A tyrosine flanked by glutamines on one helix marks this site on acylphosphatase. Around it lie a second helix, a short loop and a stretch of strand.

Target sequence: MIEETKRVHVIVEGRVQGVFFRAFTRDAAVNLGLSGWVRNQPNGSVEAIVEGEKTAVEKMLQWFYQGSPNSIVEKVHTTEESPAGDSSTFEIHYY

The binder is a nanobody of 119 residues, with three variable loops, CDR1 to CDR3, set on a framework.

Starting sequence: QVQLQESGGGLVQAGGSLRLSCAASGFTESNGLMGWYRQAPGKEREFVALINRAGVELYADSVKGRFTISRDNAKNTVYLQMNSLKPEDTAVYYCARFEGFGPLAPLYWGQGTQVTVSS

A model of the two together, with the target as the first chain:
């Protein structure tokens, strides 16, 4: 069966900035064939959009609970969105 | 050398409860990312619940509010309390552990324990 496309908006809180979290996020997403982006927020959290095959998105969401080696993930907030198909890559954004 | 052993499965009527246990041995870090997955006949293994090193829990939507994951690091054991069980929860339940930060899937699996929920 062809699995459906899923898009999720993610906010990660904890010790997640200054610990290479965005770089590890991009590497994990690329490894899973996902598109989207990740950025630091001014309040210390990390924000991401991940879109792709349903199973890959689910694995990516599980990865956010692991985080980068020096991170401490204390909360993960997710909101499902309609797939947009608006990127073919996964990028680090610098807002 | 490393092992995950599940216990606590069985037959239960719909609406009932079961508590699964997963004893871990041979791992250098007692509070690593661990969880539960399940596989019904003819279906792919699916995520049920995870608990990370900080004690933060993740649940699949289908079990949220009914299942609770917990851990006892002194015993290297993770538990899954399953309440309000439904026939669609029938599956082999696997304990799983991630190791390191490279793999995007659990690296270690237990042998599985059968849970059967009758109507």
């Amino acid at each position: 069966m062809i699995e459906e496309t899923k898009r999720v908006h993610v906010i990660v809180e904890g010790r997640v900035q200054g610990v290479f979290f965005r770089a590890f996020t991009r590497d994990a997403a690329v490894n899973l064939g996902l598109s989207g982006w990740v950025r630091n927020q001014p309040n210390g959290s990390v924000e991401a959009i991940v879109e792709g095959e349903k199973t890959a998105v689910e694995k990516m969401l599980q990865w956010f609970y692991q985080g980068s080696p020096n991170s401490i993930v204390e909360k993960v907030h997710t909101t499902e969105e309609s797939p947009a198909g608006d990127s073919s890559t996964f990028e680090i954004h610098y807002y | 050398q490393v092992q995950l052993q599940e216990s606590g499965g069985g037959l239960v009527q719909a609406g009932g409860s079961l508590r699964l246990s997963c004893a871990a041995s041979g791992f250098t870090e007692s509070n690593g990312l661990m969880g539960w997955y399940r596989q019904a006949p003819g279906k792919e293994r699916e995520f049920v619940a995870l608990i990370n090193r900080a004690g933060v829990e993740l649940y699949a939507d289908s079990v949220k509010g009914r299942f609770t994951i917990s851990r006892d690091n002194a015993k290297n054991t993770v538990y899954l309390q399953m309440n309000s069980l439904k026939p669609e929860d029938t599956a082999v339940y696997y304990c799983a552990r991630f190791e390191g930060f490279g793999p995007l899937a659990p690296l270690y699996w237990g042998q599985g324990t059968q849970v059967t929920v009758s109507s």

Residues are numbered sequentially along each chain, not by an antibody scheme. All structures and effects on binding described here are computed predictions, and none is a laboratory measurement.

At the start, the binder's CDR2 and nearby framework cover target Tyr65 and Gln62, and CDR1 meets target Gln66. CDR3 reaches from target Ser68 and Pro69 to the helix carrying Ala28, Asn31 and Leu32. Each design is made from, and compared with, the working design, meaning the best one so far.

Q: What does G102S in CDR3 do?

A: It brings a large predicted gain and becomes the working design. Gly102 has no steady contact, and Ser102 only grazes target Asn31 and Trp63. However, binder Pro103 now rests against target Ala28 and Leu32, and binder Leu50 against target Tyr65. Serine is less flexible than glycine, so it may help by holding the loop in a useful shape.

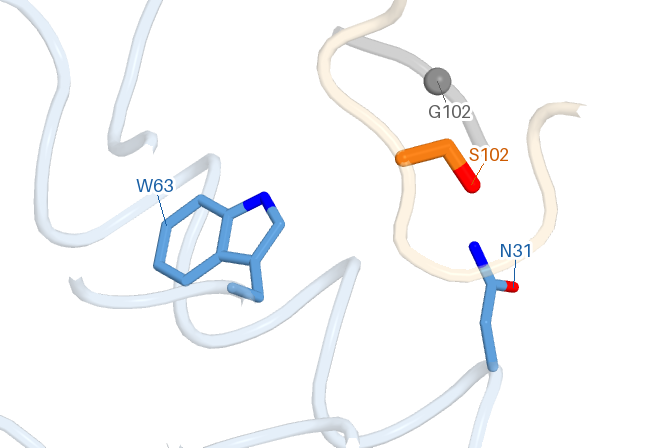
G102S beside target Asn31 and Trp63, with the old residue in gray, the new one in orange and the target's residues in blue. In every panel, a dashed line is a polar contact in that particular model; the description keeps to bonds found in a majority of the models.

Q: How do E29F in CDR1, L58M in CDR2 and F98Q in CDR3 fare together?

A: They are expected to enhance affinity, and all three are carried forward. Met58 keeps leucine's contacts with target Gln62 and Tyr65 and also reaches Leu61, a suitable partner for a flexible, nonpolar chain. Position 29 makes no steady contact either way. Gln98 gives up phenylalanine's faint contact with target Gln62 and Gln66, and binder Tyr37 loses its hydrogen bond to that Gln62. The individual contributions cannot be separated.

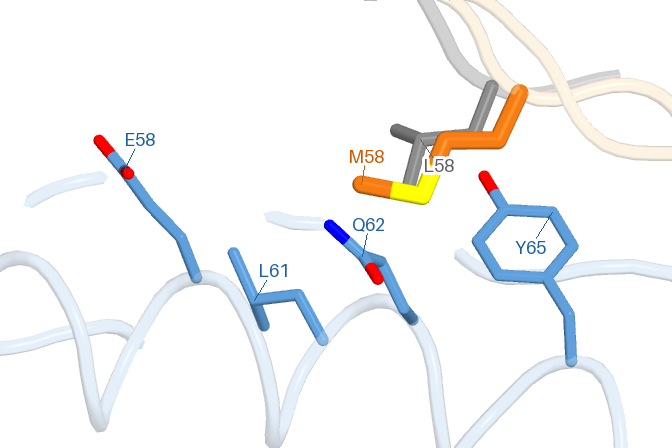
L58M with target Glu58, Leu61, Gln62 and Tyr65.

Q: What follows from P103F in CDR3?

A: A predicted loss follows, so Pro103 stays. Proline fits against target Ala28, Leu32 and Trp63, whereas phenylalanine finds no lasting contact. This nonpolar patch seems to suit the compact ring, and proline's rigid backbone may matter too.

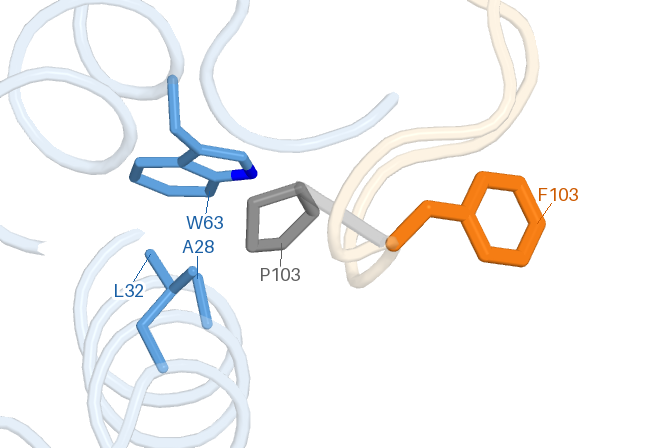
P103F with target Ala28, Leu32 and Trp63.

Q: How does the complex respond to L104W in CDR3?

A: The mutation is predicted to destabilize it and is not kept. Leu104 lies against target Asn31, and tryptophan extends that contact to Asp27 and Ala28. Meanwhile binder Phe101 loses target Phe24, which suggests that accommodating the large ring disturbs the rest of the loop.

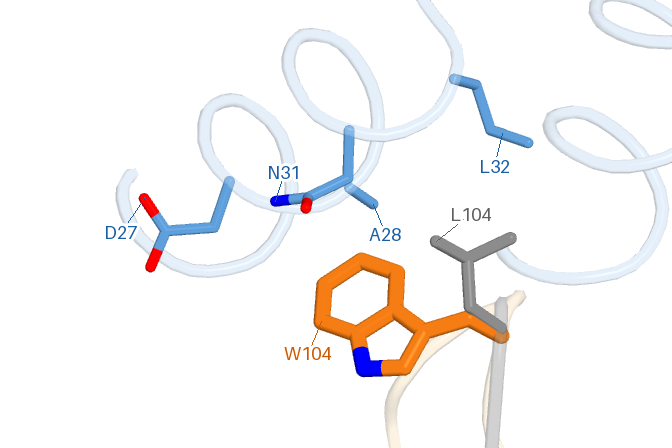
L104W beside target Asp27, Ala28, Asn31 and Leu32.

Q: What is the effect of L50T in CDR2?

A: It is expected to reduce affinity sharply, and the working design is unchanged. Leu50 sits against target Gln62 and Tyr65, while threonine holds neither. The shorter, more polar side chain probably leaves a gap at the center of the interface.

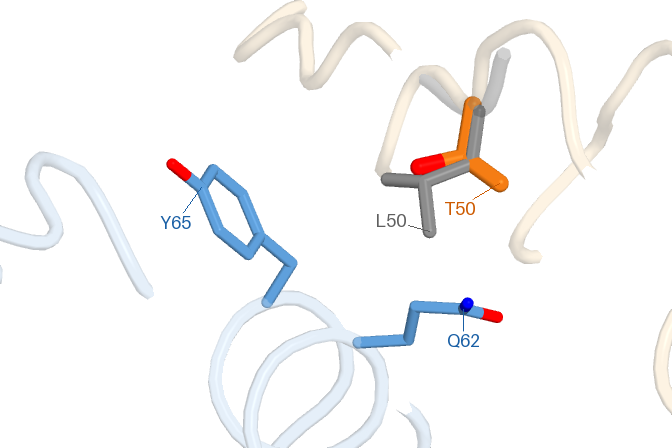
L50T with target Gln62 and Tyr65.

Q: What happens with G100L in CDR3?

A: It is predicted to be damaging, so glycine remains. Gly100 only brushes target Gln66, whereas Leu100 forms a backbone hydrogen bond to it, and binder Tyr37 regains its bond to target Gln62. These added contacts do not explain the loss. The loop may need a backbone shape that glycine adopts more easily.

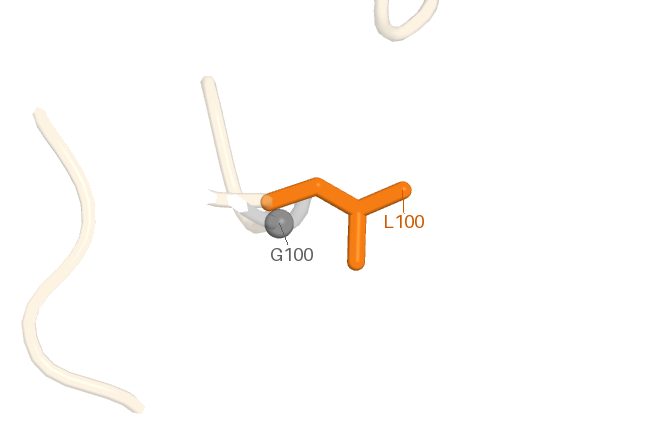
G100L, with no target residue close enough to be drawn.

Q: What comes of combining L33D in CDR1, E57L in CDR2 and G100P in CDR3?

A: The result is a large predicted loss, and none is kept. Asp33 retains target Gln66 but drops leucine's contact with Tyr65, which position 57 skims both before and after. Pro100 lightly touches target Trp63 and the stretch from Gln66 to Pro69. Binder Arg53 gains hydrogen bonds to the target backbone, but binder Leu50 loses target Gln62, and binder Phe101 loses both target Gln66 and its backbone bond to target Trp63. A charge in place of leucine or a stiffened CDR3 could each be responsible.

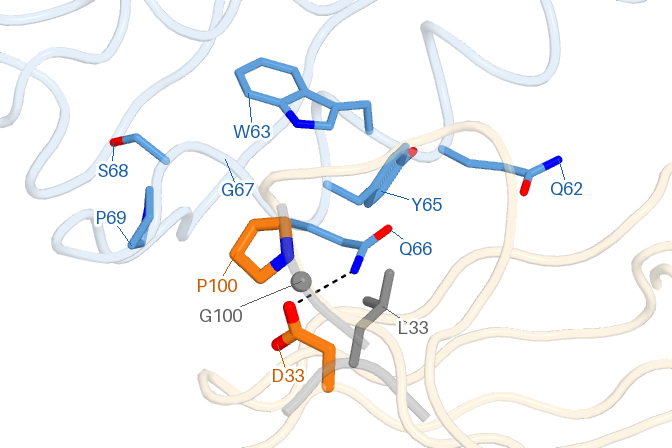
L33D and G100P with target Gln62, Trp63 and Tyr65 through Pro69.

Q: How does G100I in CDR3 compare with the working design?

A: It is expected to reduce affinity and is set aside. Where glycine hardly meets target Gln66, isoleucine leans on it and adds a backbone hydrogen bond. Binder Phe101, however, loses its backbone bond to target Trp63. As with leucine, a bulky residue here may cost more in loop geometry than it returns in contact.

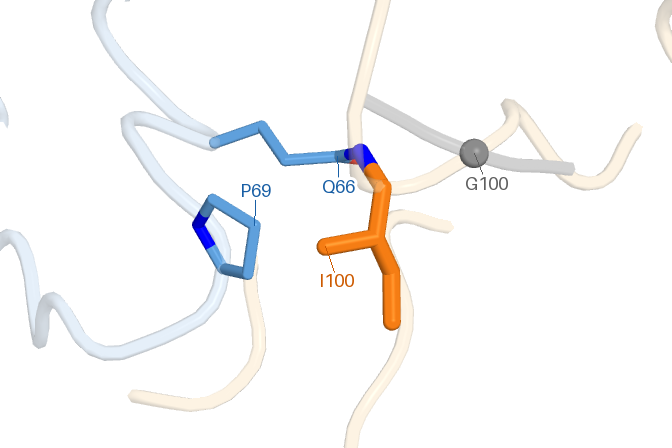
G100I beside target Gln66 and Pro69.

Q: What do L33Y in CDR1, L50I in CDR2 and S102G in CDR3 do together?

A: They are predicted to destabilize the complex greatly and are dropped. Tyr33 only grazes target Gln62 and Gln66, where leucine rests on Tyr65 and Gln66. Ile50 keeps the same partners as leucine. Gly102 trades serine's light contacts for a backbone bond to target Gln66, and binder Tyr37 bonds to target Gln62, but binder Phe101 loses target Phe24 and Trp63. Undoing the earlier serine mutation plausibly contributes, though this design does not isolate it.

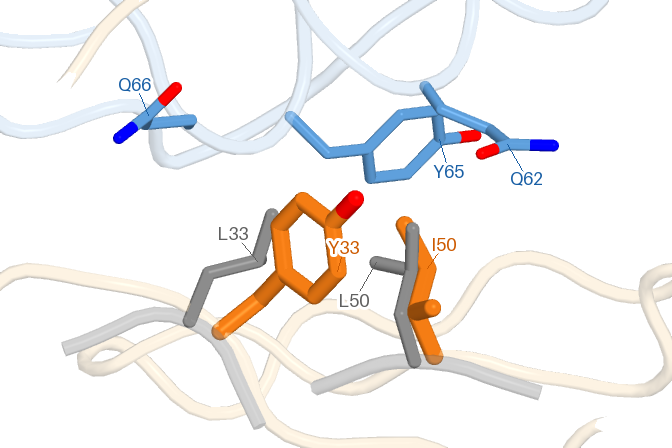
L50I and L33Y with target Gln62, Tyr65 and Gln66.

Q: What is the outcome of V56Y and M58W in CDR2 with F101Q in CDR3?

A: The set is predicted to be severely damaging and is not adopted. In the working design, Val56 and Met58 flank target Tyr65, while binder Phe101 contacts target Phe24, Gln66, Ser68 and Pro69. The variant cannot be placed reliably on the target, so its contacts are unknown. Crowding in CDR2 and removal of the aromatic ring in CDR3 are both possible causes.

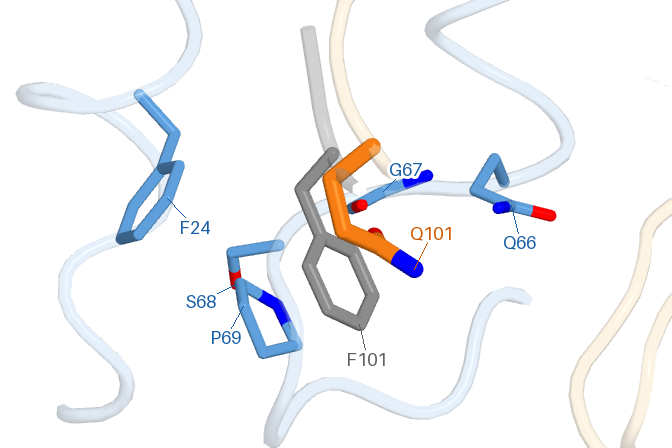
F101Q with target Phe24 and Gln66 through Pro69.

Q: What does V56Y do alone?

A: It gives a large predicted loss, so valine stays. Tyrosine keeps valine's contacts with target Tyr65 and Glu74, adds Lys75 and Val76, and hydrogen bonds to the Val76 backbone. Binder Arg53 also gains bonds to the target backbone, but framework Phe47 loses target Gln62. The large ring may tilt the binder away from the central helix.

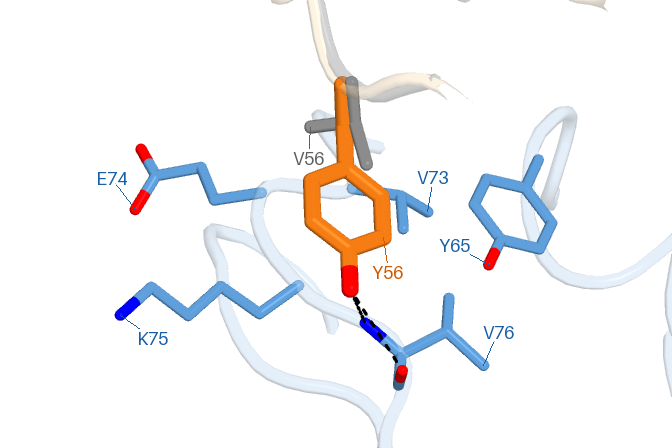
V56Y beside target Tyr65 and Val73 through Val76.

Q: How do G100N, S102T and L104R, all in CDR3, affect binding?

A: They are expected to reduce affinity, leaving the working design as it is. Asn100 loses glycine's slight contact with target Gln66, Thr102 brushes only target Trp63, and Arg104 just reaches target Asn31, on which leucine rests. The loop appears to sit more loosely, but no single mutation can be blamed.

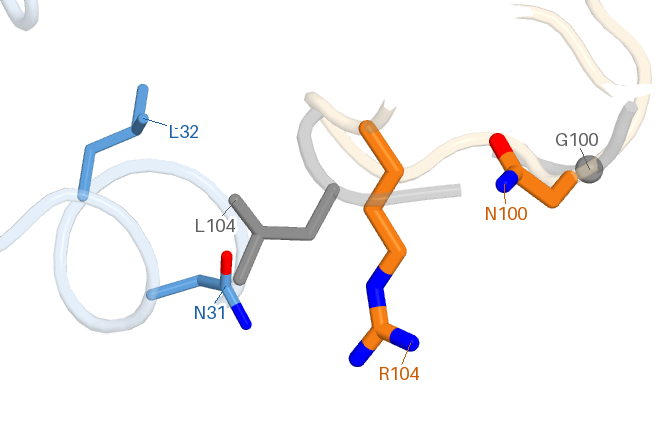
L104R and G100N with target Asn31 and Leu32.

Q: What results from N52I in CDR2?

A: It is predicted to destabilize the complex and is not retained. Asn52 hydrogen bonds to the backbone of target Tyr65 and Val73, while isoleucine simply lies against Tyr65 and Gln66. Binder Phe47 and Arg53 pick up contacts, but binder Leu33 loses target Tyr65 and Gln66, and binder Phe101 loses target Phe24. The amide probably sets the binder's alignment through bonds that a hydrocarbon side chain cannot make.

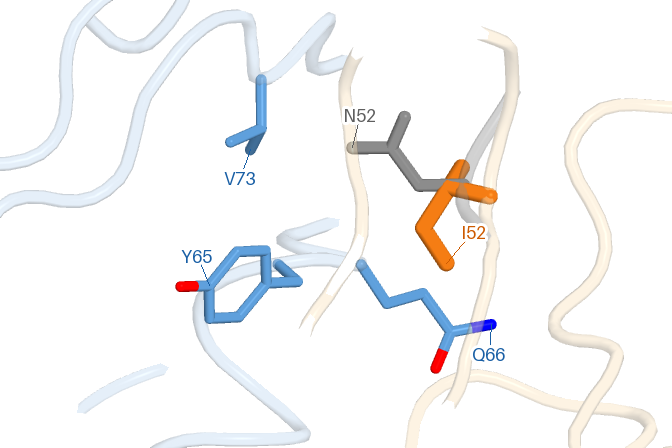
N52I with target Tyr65, Gln66 and Val73.

Q: How does V56A in CDR2 fare?

A: It is predicted to be advantageous and joins the working design. Alanine keeps valine's contact with target Tyr65 but gives up Glu74, which binder Ala54 now takes over. The backbone of binder Glu57 also gains a hydrogen bond to target Tyr65. A smaller side chain seems to let CDR2 settle closer, consistent with the predicted loss for tyrosine here.

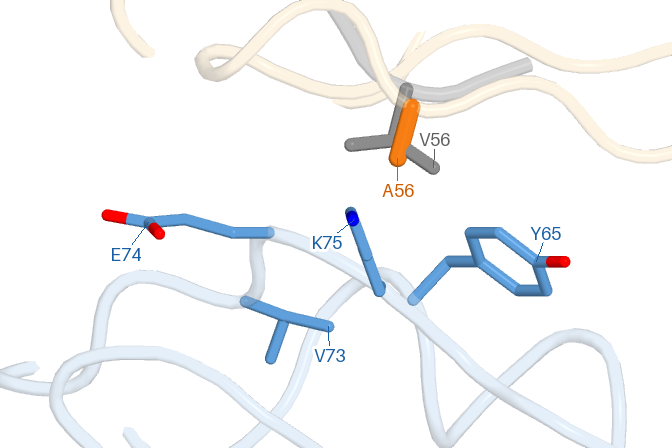
V56A beside target Tyr65, Val73, Glu74 and Lys75.

Q: What happens when CDR2 receives N52E, R53S and E57F?

A: Affinity is expected to fall steeply, and the mutations are dropped. Beforehand, Asn52 bonds to the backbone of target Tyr65 and Val73, Arg53 skims target Ser71, and the Glu57 backbone bonds to target Tyr65. No dependable arrangement of the complex emerges afterward. Losing Asn52 may contribute, as N52I suggests, but the other mutations could matter as well.

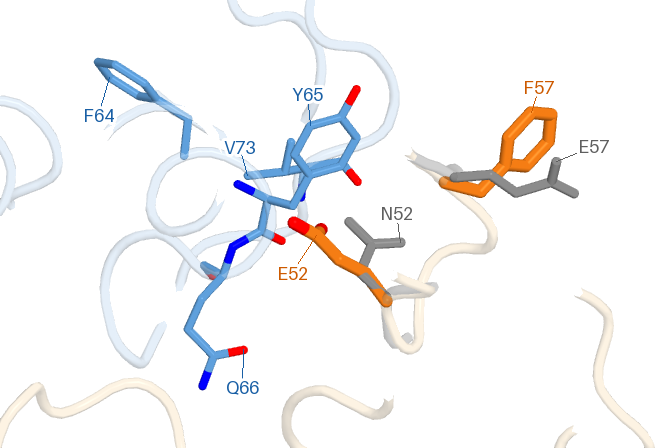
N52E and E57F, laid onto the working design's pose, with target Phe64, Tyr65, Gln66 and Val73.

Q: What is the effect of F101H in CDR3?

A: It is predicted to be tolerated, with about the same affinity, so the working design keeps Phe101. Histidine preserves the contacts with target Phe24, Gln66, Ser68 and Pro69 and the backbone bond to Trp63. Its extra hydrogen bond to the backbone of target Gly67 brings no clear benefit. A flat ring appears to be what this pocket needs.

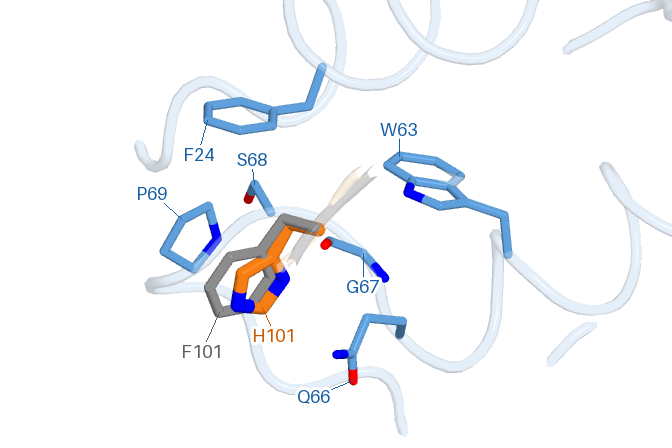
F101H with target Phe24, Trp63 and Gln66 through Pro69.

Q: What comes of L50W in CDR2 with S102G and P103L in CDR3?

A: They produce a large predicted loss and are not kept. Trp50 contacts and hydrogen bonds to target Gln62 but lacks leucine's contact with Tyr65. Gly102 brushes target Trp63 and Gln66 instead of Asn31 and Trp63, and Leu103 keeps proline's partners. Binder Arg53 gains a bond to the backbone of target Ser71, while binder Phe101 loses target Phe24 and Trp63, and binder Leu104 loses target Asn31. Both designs containing S102G lose the same Phe101 contacts, hinting that serine supports its neighbor.

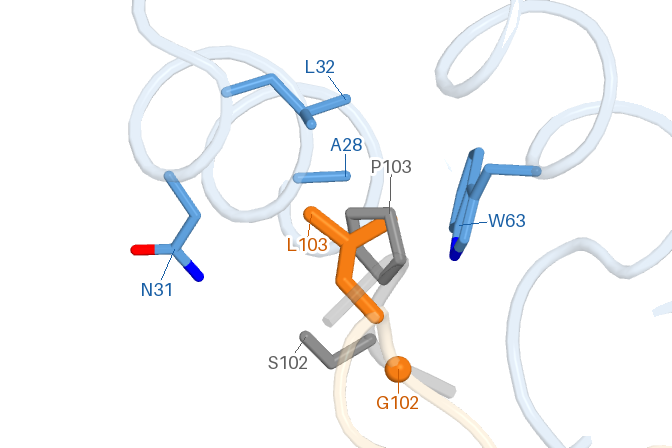
P103L and S102G with target Ala28, Asn31, Leu32 and Trp63.

The best design overall carries E29F, V56A, L58M, F98Q and G102S. It shows a large predicted gain over the start, and its interface is modelled with confidence.

Final sequence: QVQLQESGGGLVQAGGSLRLSCAASGFTFSNGLMGWYRQAPGKEREFVALINRAGAEMYADSVKGRFTISRDNAKNTVYLQMNSLKPEDTAVYYCARQEGFSPLAPLYWGQGTQVTVSS

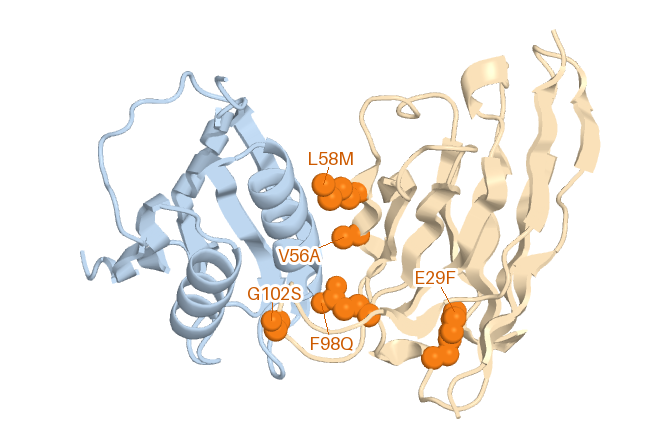
The whole final complex, with the target in pale blue, the binder in pale orange and the side chains that differ from the start as orange spheres.

Around target Gln62, Tyr65 and Gln66, the predictions favor a nonpolar cover made of binder Leu33, Phe47, Leu50 and Met58, with the clearest evidence for leucine at 50. Beside it they favor asparagine at binder position 52, to bond with the target backbone, and a small side chain at 56. In CDR3 they favor glycine at 100, a flat ring at 101, serine at 102, proline at 103 against target Ala28, Leu32 and Trp63, and leucine at 104.

The choices to avoid in the binder are a short polar residue at 50, a nonpolar replacement at 52, glycine at 102, and bulk at 56, 100, 103 or 104. On this target, a larger side chain that adds contacts often displaces others and is predicted to weaken binding.